# Side-chain changes in a nanobody against a RelE/ParE family toxin

The starting design was a 122-residue nanobody (VHH), modelled against a type II toxin-antitoxin system RelE/ParE family toxin from a Xanthomonadales bacterium. All structures and binding effects described here were computed, not measured.

Target sequence: MKVEITESAQADLEHGADYYLGAGGLALANRFVDDFERCLGLVASHPEIGSRWVARSRRLPLRQFPYSVVYRIDPEFVLILAIAHHRRDPTDIEKGLPT

Starting design: QVQLVESGGGSAQPGGSLRLSCAVSGSDFRRLFLGWFRQAPGKQRELVARILSGLAVTNYADSVKGRFTISRDNGWNTVYLQSNSLKPEDSAVYYCNVDVLGEDNPQLEKYWGQGTQVTVSS

This is the structural model for those sequences.
């Protein structure tokens, strides 16, 4: 299934990758991005793999990092809405999701 | 050191097509996003299309959806913009962009090409 990504989720990925680059160098940032890309591959192949979540979305946690991919299944594609740290308030994340 | 070389710009008639190319070279970094932005005279630089370098995950400006296609060649480190059904409103300088995670920089870096002019006659 075709996968698209919102500007907000792009910013989330940039912020997370930037954080781990500063904390642990290129090797750690690469692991974070690889884990995210693994999740994208799963969502593309198995759109219903993530747990149902707020605002008609689904959530799939990364394996090695405290983040989840928040996405929505549309008729023609999967839309990546956010890459949310597990300590973020769900209501703050929900307010940022498109209707 | 990251280097970007754009090509494929030029003039087109309305309804015509152009294919823009951007060669991305350099080592010791990870490419995160590759993309195309454009800037018309008197306007701010705007996103046209972006692609996540590890997967064919894309984002398009609404004004180009269905007409423009971004793609890349993983083996050659090249990003393409196939620009179909061109309109006078598409006239702008088109800039290639890459976001990178580099070994020697503790922050994500954004690199830009020099720009290539696309002119669609009115």
């Amino acid at each position: 299934m075709k996968v698209e990504i919102t500007e907000s989720a792009q910013a989330d990925l940039e912020h997370g990758a930037d954080y781990y680059l500063g904390a642990g160098g290129l090797a750690l940032a690469n692991r974070f991005v690889d884990d995210f890309e693994r999740c994208l591959g799963l969502v593309a192949s198995h759109p219903e793999i993530g747990s149902r979540w707020v605002a008609r979305s689904r959530r799939l946690p990364l394996r090695q990092f405290p983040y989840s991919v928040v996405y929505r299944i549309d008729p023609e594609f999967v839309l990546i809405l956010a890459i949310a740290h597990h300590r973020r308030d769900p209501t703050d994340i929900e307010k940022g999701l498109p209707t | 050191q990251v280097q970007l070389v754009e090509s494929g710009g030029g003039s087109a008639q309305p309804g015509g097509s152009l294919r823009l190319s951007c060669a991305v070279s350099g080592s010791d970094f990870r490419r995160l996003f590759l993309g195309w932005f454009r800037q018309a005279p008197g306007k701010q630089r705007e996103l046209v299309a972006r692609i996540l370098s590890g997967l064919a995950v894309t984002n398009y400006a609404d004004s180009v959806k269905g007409r423009f296609t971004i793609s890349r060649d993983n083996g050659w480190n090249t990003v393409y913009l196939q620009s179909n059904s061109l309109k006078p409103e598409d006239s702008a300088v088109y800039y290639c962009n890459v976001d990178v995670l580099g070994e020697d920089n503790p922050q994500l870096e954004k690199y830009w090409g020099q720009g290539t002019q696309v002119t669609v006659s009115s």

Numbering ran sequentially along each chain, without an antibody scheme. The binder's CDR1 lay across the target's helices, with Arg30 salt-bridging target Asp34 and Glu37, and Leu32 and Phe33 resting against target Leu13 and Glu14. CDR2 ran beside the target strand from Val3 to Ile5 and reached target Phe36 and Leu40. CDR3 covered target Ala17, Asp18 and Leu21. Binder Arg50, Asp99 and Lys110 all sat near target Glu14.

Each change was made in the binder, on the best design so far, called the template.

## 1. p.Arg30Tyr

Tagged p.Arg30Tyr, the binder was predicted to bind far less readily. In CDR1, arginine had hydrogen-bonded to target Asn30, packed against Val33 and salt-bridged Asp34 and Glu37. The tyrosine design could not be placed with confidence, so its contacts were unknown, but a neutral ring could not have replaced those charge pairs.

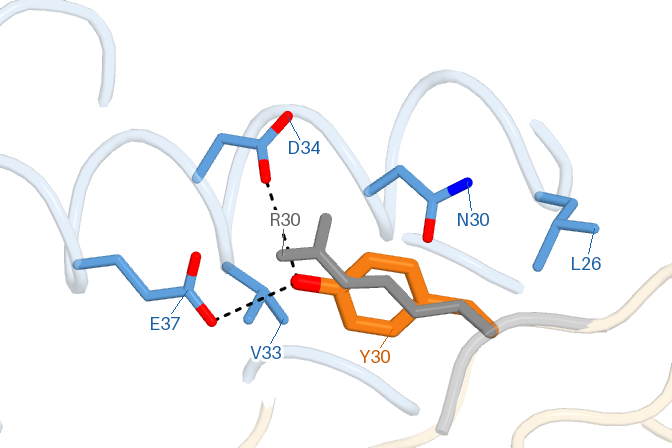
Close-up of p.Arg30Tyr, old side chain gray and new orange, with target Asn30, Val33, Asp34 and Glu37 in blue. The close-ups each come from a single predicted structure, whose polar contacts are dashed; the text counts only contacts that most of the models share.

## 2. p.Asp99Gln

Against the template, the predicted binding of p.Asp99Gln was judged much worse. Glutamine removed a like charge beside target Glu14 and hydrogen-bonded to it. However, binder Leu32 lost Glu14, and Leu101 left target Ala17 and Leu21 for Ala29. The longer side chain may have pushed CDR3 out of position.

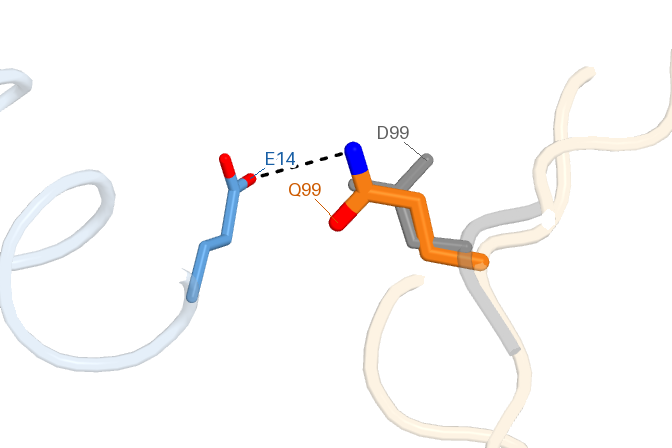
Close-up of p.Asp99Gln with target Glu14.

## 3. p.Phe33Asn and p.Val57Asn

All told, the design with p.Phe33Asn and p.Val57Asn was expected to bind far more weakly. Binder Asn33 traded the ring's packing on target Gln10, Leu13 and Glu14 for hydrogen bonds to Gln10 and Glu14. Binder Asn57 retained only Val3 of the target strand, and the bridge from binder Arg50 to Glu14 disappeared. Lost nonpolar packing was a plausible cause, at either position or both.

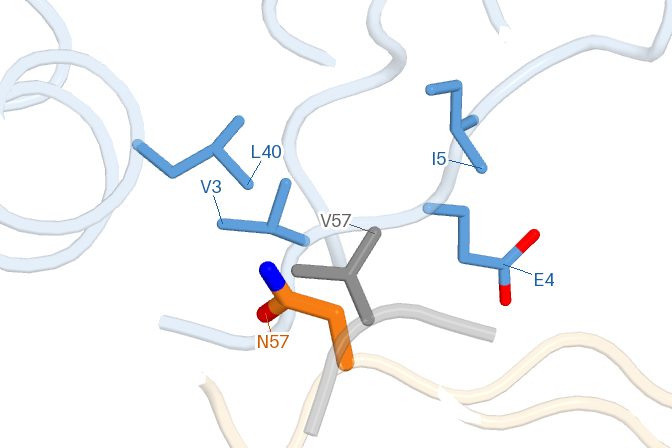
Close-up of p.Val57Asn with target Val3, Glu4, Ile5 and Leu40.

## 4. p.Leu55Ala and p.Gln107Ser

Carrying p.Leu55Ala and p.Gln107Ser, the binder was predicted to attach more firmly. In CDR2, Leu55 had packed against target Glu37 and Leu40, which alanine only grazed. CDR3 position 107 remained marginal to target Asp18 and Leu21, while binder Glu103 gained packing on target Leu26. Smaller side chains perhaps let the loops settle, although neither change was isolated. Both entered the template.

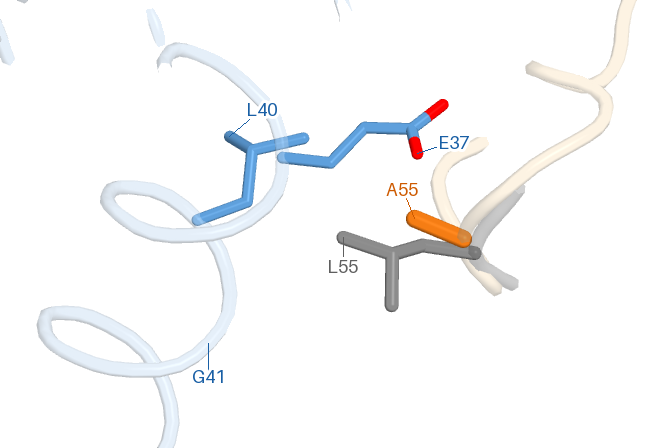
Close-up of p.Leu55Ala with target Glu37, Leu40 and Gly41.

## 5. p.Arg30His and p.Phe33Leu

With p.Arg30His and p.Phe33Leu, the binder likely ranked below the template in predicted binding. Histidine merely brushed target Leu26 and Asn30, giving up arginine's hydrogen bonds and salt bridges. Binder Leu33 held target Gln10 and Glu14 but no longer reached Leu13. Either loss could have contributed.

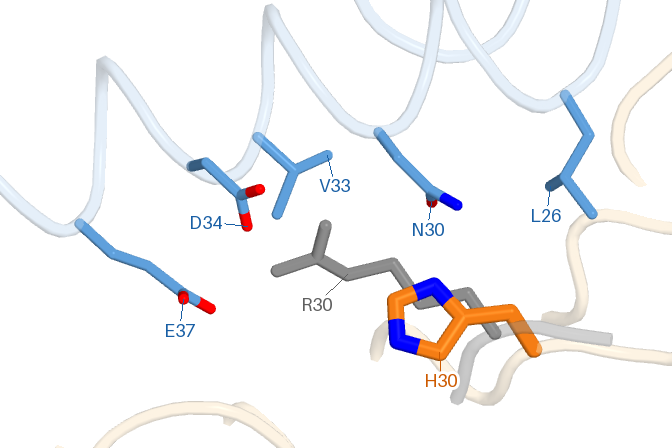
Close-up of p.Arg30His with target Leu26, Asn30, Asp34 and Glu37.

## 6. p.Arg30His

Binding-wise, p.Arg30His alone was severely impaired in the prediction. Histidine packed on target Leu26, and binder Leu101 lost target Leu21. Shorter and mostly neutral, histidine seemed unable to serve the target's acidic pair. The contacts did not explain why the drop had been milder with Leu33 present.

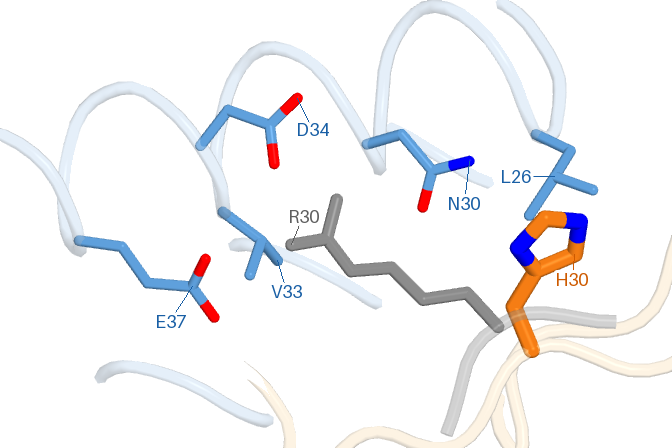
Close-up of p.Arg30His with target Leu26, Asn30, Val33, Asp34 and Glu37.

## 7. p.Val57Ala

Tagged p.Val57Ala, the binder was predicted to bind more readily. Valine had packed on target Val3, Glu4, Ile5 and Leu40. Alanine kept Val3 and Ile5, and nearby binder Ala55 now rested on target Glu37 and Leu40. Removing the branched side chain may have let CDR2 sit closer. The template took on this change.

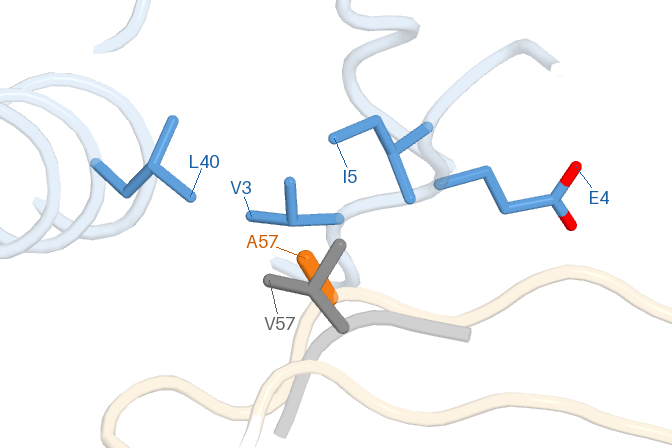
Close-up of p.Val57Ala with target Val3, Glu4, Ile5 and Leu40.

## 8. p.Asp99Tyr

Compared with the template, the computed binding of p.Asp99Tyr was judged far worse. Tyrosine replaced the repelling charge and packed on target Glu14, but binder Leu101 lost target Ala17 and Leu21, and binder Ala55 lost target Glu37. As with glutamine, added bulk appeared to dislodge CDR3.

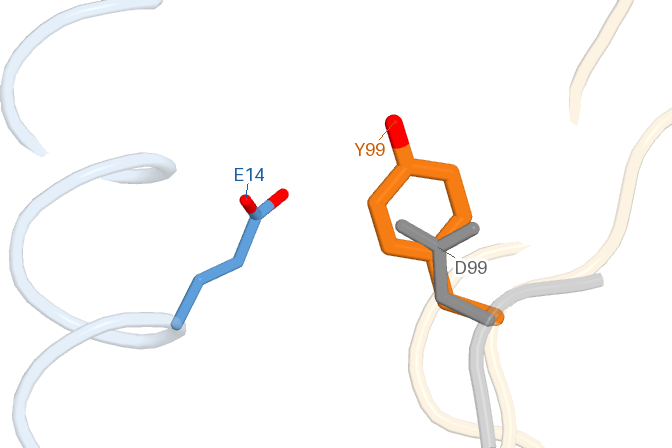
Close-up of p.Asp99Tyr with target Glu14.

## 9. p.Lys110Arg

Overall, p.Lys110Arg was predicted to bind about as well as the template. This CDR3 lysine had only skimmed target Glu14 in the template, whereas arginine formed a salt bridge. The new pairing brought no evident benefit, and lysine stayed.

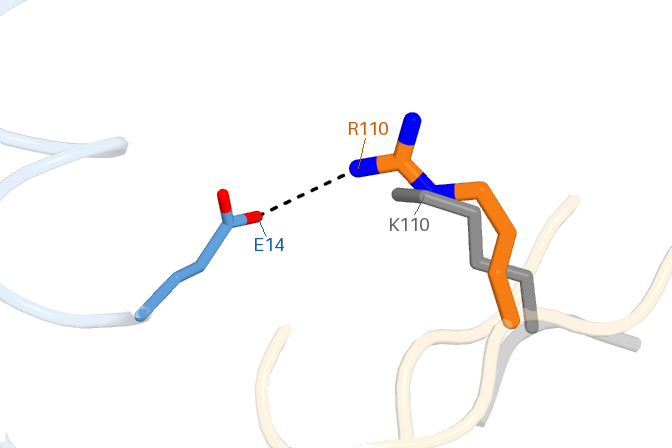
Close-up of p.Lys110Arg with target Glu14.

## 10. p.Asp99Ser

Carrying p.Asp99Ser, the binder was expected to attach more firmly. Serine replaced the like charge with a hydrogen bond to target Glu14. Binder Phe33 gained target Ile5 and framework Leu47 gained target Glu7, although binder Ala55 lost target Leu40. Unlike glutamine and tyrosine, serine left binder Leu101 in place, probably because it was small. This design became the template.

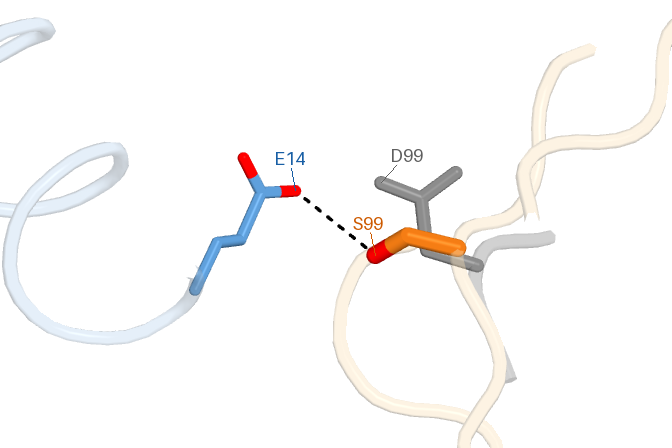
Close-up of p.Asp99Ser with target Glu14.

## 11. p.Ser99Val

With p.Ser99Val, predicted binding likely fell below the template's. Valine could not hydrogen-bond to target Glu14 and hardly met it, and binder Phe33 lost target Ile5. Taken together, the variants here suggested a need for a side chain both small and able to donate a hydrogen bond.

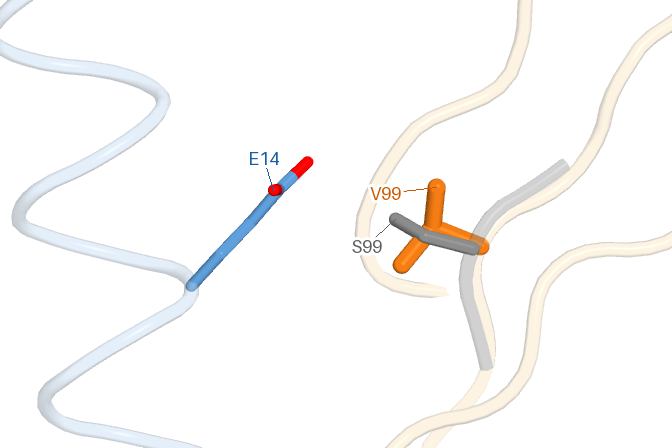
Close-up of p.Ser99Val with target Glu14.

## 12. p.Asp28Ile

In predicted binding, p.Asp28Ile was impaired. The CDR1 aspartate had only grazed target Leu26, and isoleucine made no lasting contact. Binder Phe29 gained Leu26, but binder Leu32, Leu52 and Leu101 lost target Glu14, Leu13 and Ala17, respectively. The effect seemed indirect, perhaps through a shift of CDR1.

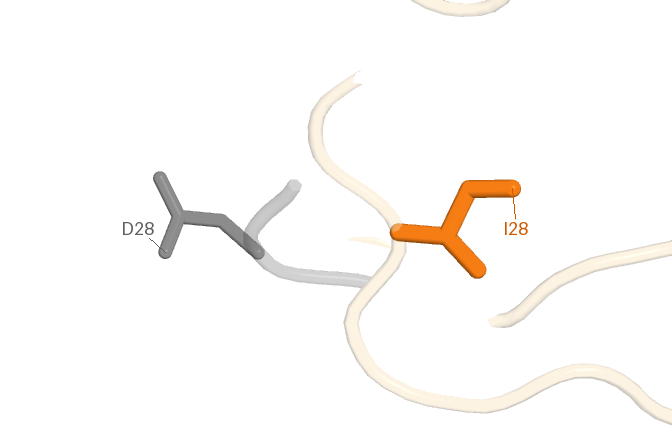
Close-up of p.Asp28Ile, with the old binder laid onto the new pose and no target residue near enough to draw.

## 13. p.Lys110Arg

Tagged p.Lys110Arg, now alongside Ser99, the binder was predicted to bind about as before. In this template lysine already salt-bridged target Glu14, and arginine did the same. The two cations appeared interchangeable, and lysine was retained.

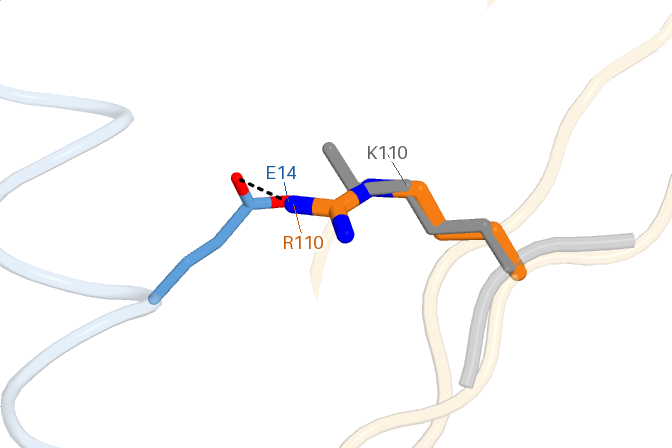
Close-up of p.Lys110Arg with target Glu14.

## 14. p.Asn59Leu and p.Glu103Val

Set against the template, the modelled binding of p.Asn59Leu with p.Glu103Val was judged worse. In CDR2, asparagine had hydrogen-bonded to target Gln10 and the backbone of Ile5. Leucine instead packed on target Glu7 and Gln10, while binder Leu47 lost Glu7. Binder Val103 firmed up a faint contact with target Leu26. The lost hydrogen bonds may have outweighed the new packing, but the changes were not separated.

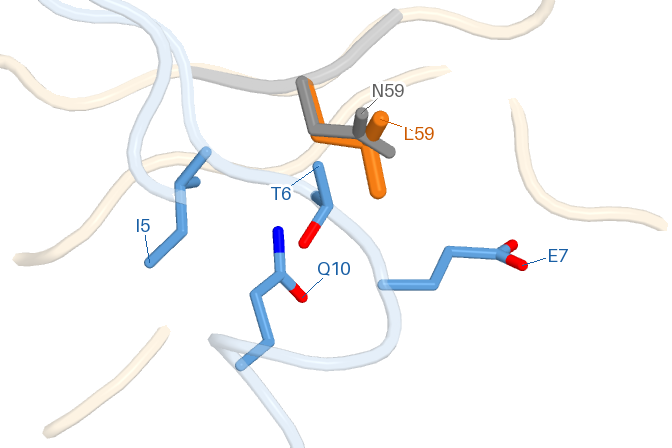
Close-up of p.Asn59Leu with target Ile5, Thr6, Glu7 and Gln10.

## 15. p.Arg30Tyr and p.Ala57Thr

All told, the design with p.Arg30Tyr and p.Ala57Thr was predicted to bind much more weakly. Tyrosine kept only the packing on target Val33. Threonine added target Glu4, but binder Thr58 lost its backbone hydrogen bond to target Val3. Tyrosine alone had already caused a large drop, so it could have accounted for this one, leaving threonine's share uncertain.

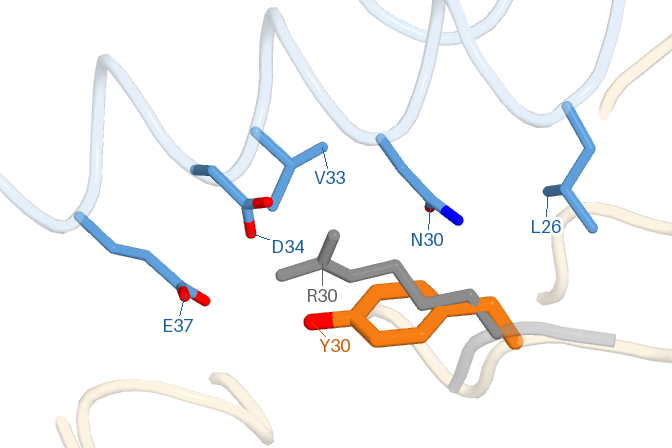
Close-up of p.Arg30Tyr with target Asn30, Val33, Asp34 and Glu37.

## 16. p.Ala56Gly

Carrying p.Ala56Gly, the binder was expected to attach with roughly equal firmness. Both residues lay at the fringe of target Val3. Binder Ala55 gained packing on target Leu40 and a backbone hydrogen bond to Glu37, while binder Asn59 lost its bond to target Gln10. These shifts may have cancelled out, and alanine stayed.

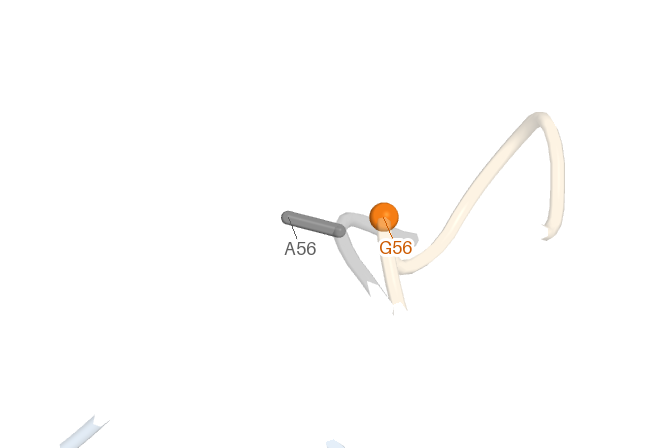
Close-up of p.Ala56Gly, with no target residue near enough to draw.

## 17. p.Gly102Leu and p.Lys110Tyr

With p.Gly102Leu and p.Lys110Tyr, the binder likely ranked alongside the template in predicted binding. Like glycine, binder Leu102 only brushed target Leu21. Tyrosine replaced the salt bridge to target Glu14 with a hydrogen bond and packing, suggesting that a charge at position 110 was dispensable. Neither change was kept.

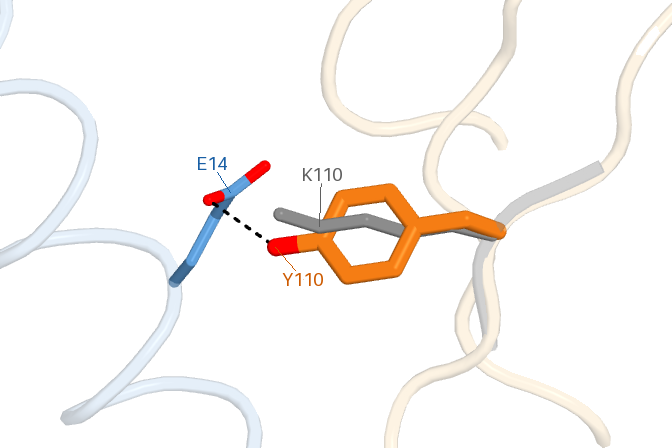
Close-up of p.Lys110Tyr with target Glu14.

## 18. p.Ala57Ile and p.Ser107Arg

Binding-wise, the design with p.Ala57Ile and p.Ser107Arg was greatly impaired in the model. Isoleucine added packing on target Glu4 and Leu40, and arginine salt-bridged target Asp18. Yet backbone hydrogen bonds from binder Gly54 to target Glu37 and binder Thr58 to target Val3 were lost. Bulk at position 57 may have wedged CDR2 away, though arginine's part was unresolved.

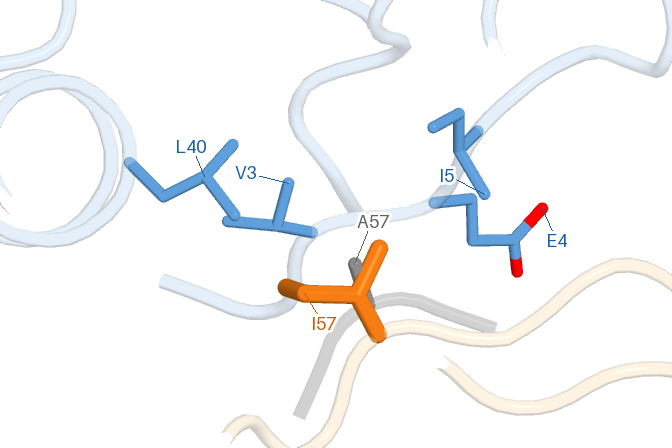
Close-up of p.Ala57Ile with target Val3, Glu4, Ile5 and Leu40.

## 19. p.Arg30Asn and p.Glu103Met

Tagged p.Arg30Asn and p.Glu103Met, the binder was predicted to bind far less readily. The new asparagine hydrogen-bonded to target Asn30 but formed no salt bridges. Both new residues packed on target Leu26, and binder Pro106 lost its backbone bond to target Gly22. The result fitted the other arginine replacements, although methionine was not tested alone.

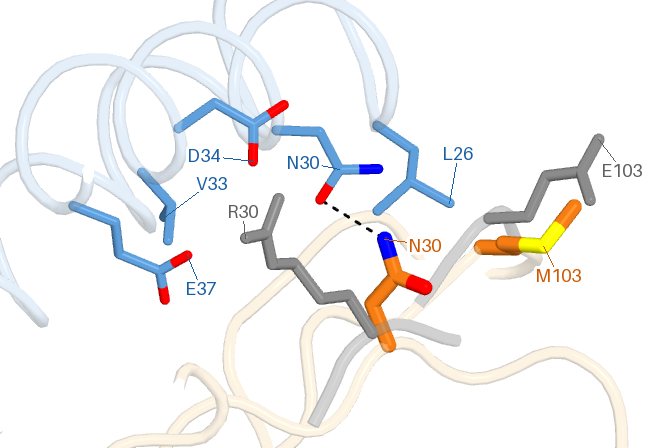
Close-up of p.Arg30Asn and p.Glu103Met with target Leu26, Asn30, Asp34 and Glu37.

## The final design and what the target wants

Design 10 was the best overall, carrying p.Leu55Ala, p.Val57Ala, p.Asp99Ser and p.Gln107Ser. Its predicted binding was far better than the starting design's, and its interface was modelled with confidence.

Final design: QVQLVESGGGSAQPGGSLRLSCAVSGSDFRRLFLGWFRQAPGKQRELVARILSGAAATNYADSVKGRFTISRDNGWNTVYLQSNSLKPEDSAVYYCNVSVLGEDNPSLEKYWGQGTQVTVSS

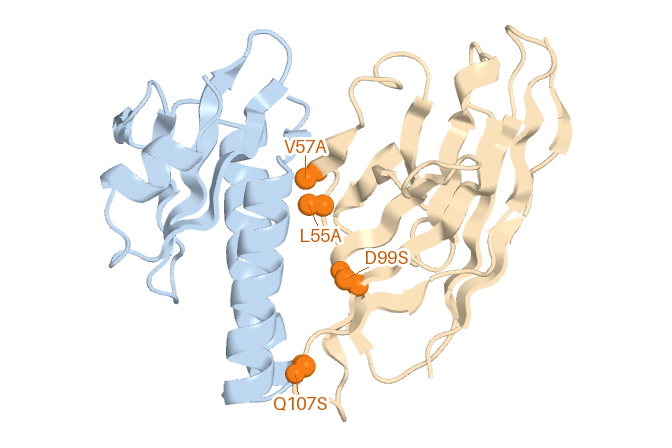
The whole final complex, target pale blue and binder pale orange, with side chains that differ from the start as orange spheres.

The predictions favored a long cation at binder position 30, where arginine reached target Asn30, Asp34 and Glu37. Beside target Glu14, they favored a small hydrogen-bond donor, serine, at position 99, with binder Arg50 supplying a salt bridge. Position 110 was more forgiving.

Along the target strand, they favored alanine at binder position 57, with the Thr58 backbone bonded to target Val3 and Ile5. Support for keeping Phe33 and Asn59, and for small residues at 55 and 107, came only from paired changes. Binder Leu32, Leu52, Leu101 and Leu108, never varied, supplied nonpolar packing against the target's helices.

The predictions argued against replacing binder Arg30, putting an acidic, bulky or nonpolar residue at 99, placing isoleucine at 28 and, probably, enlarging position 57. Extra side-chain contacts did not help when backbone hydrogen bonds or neighboring packing were lost with them.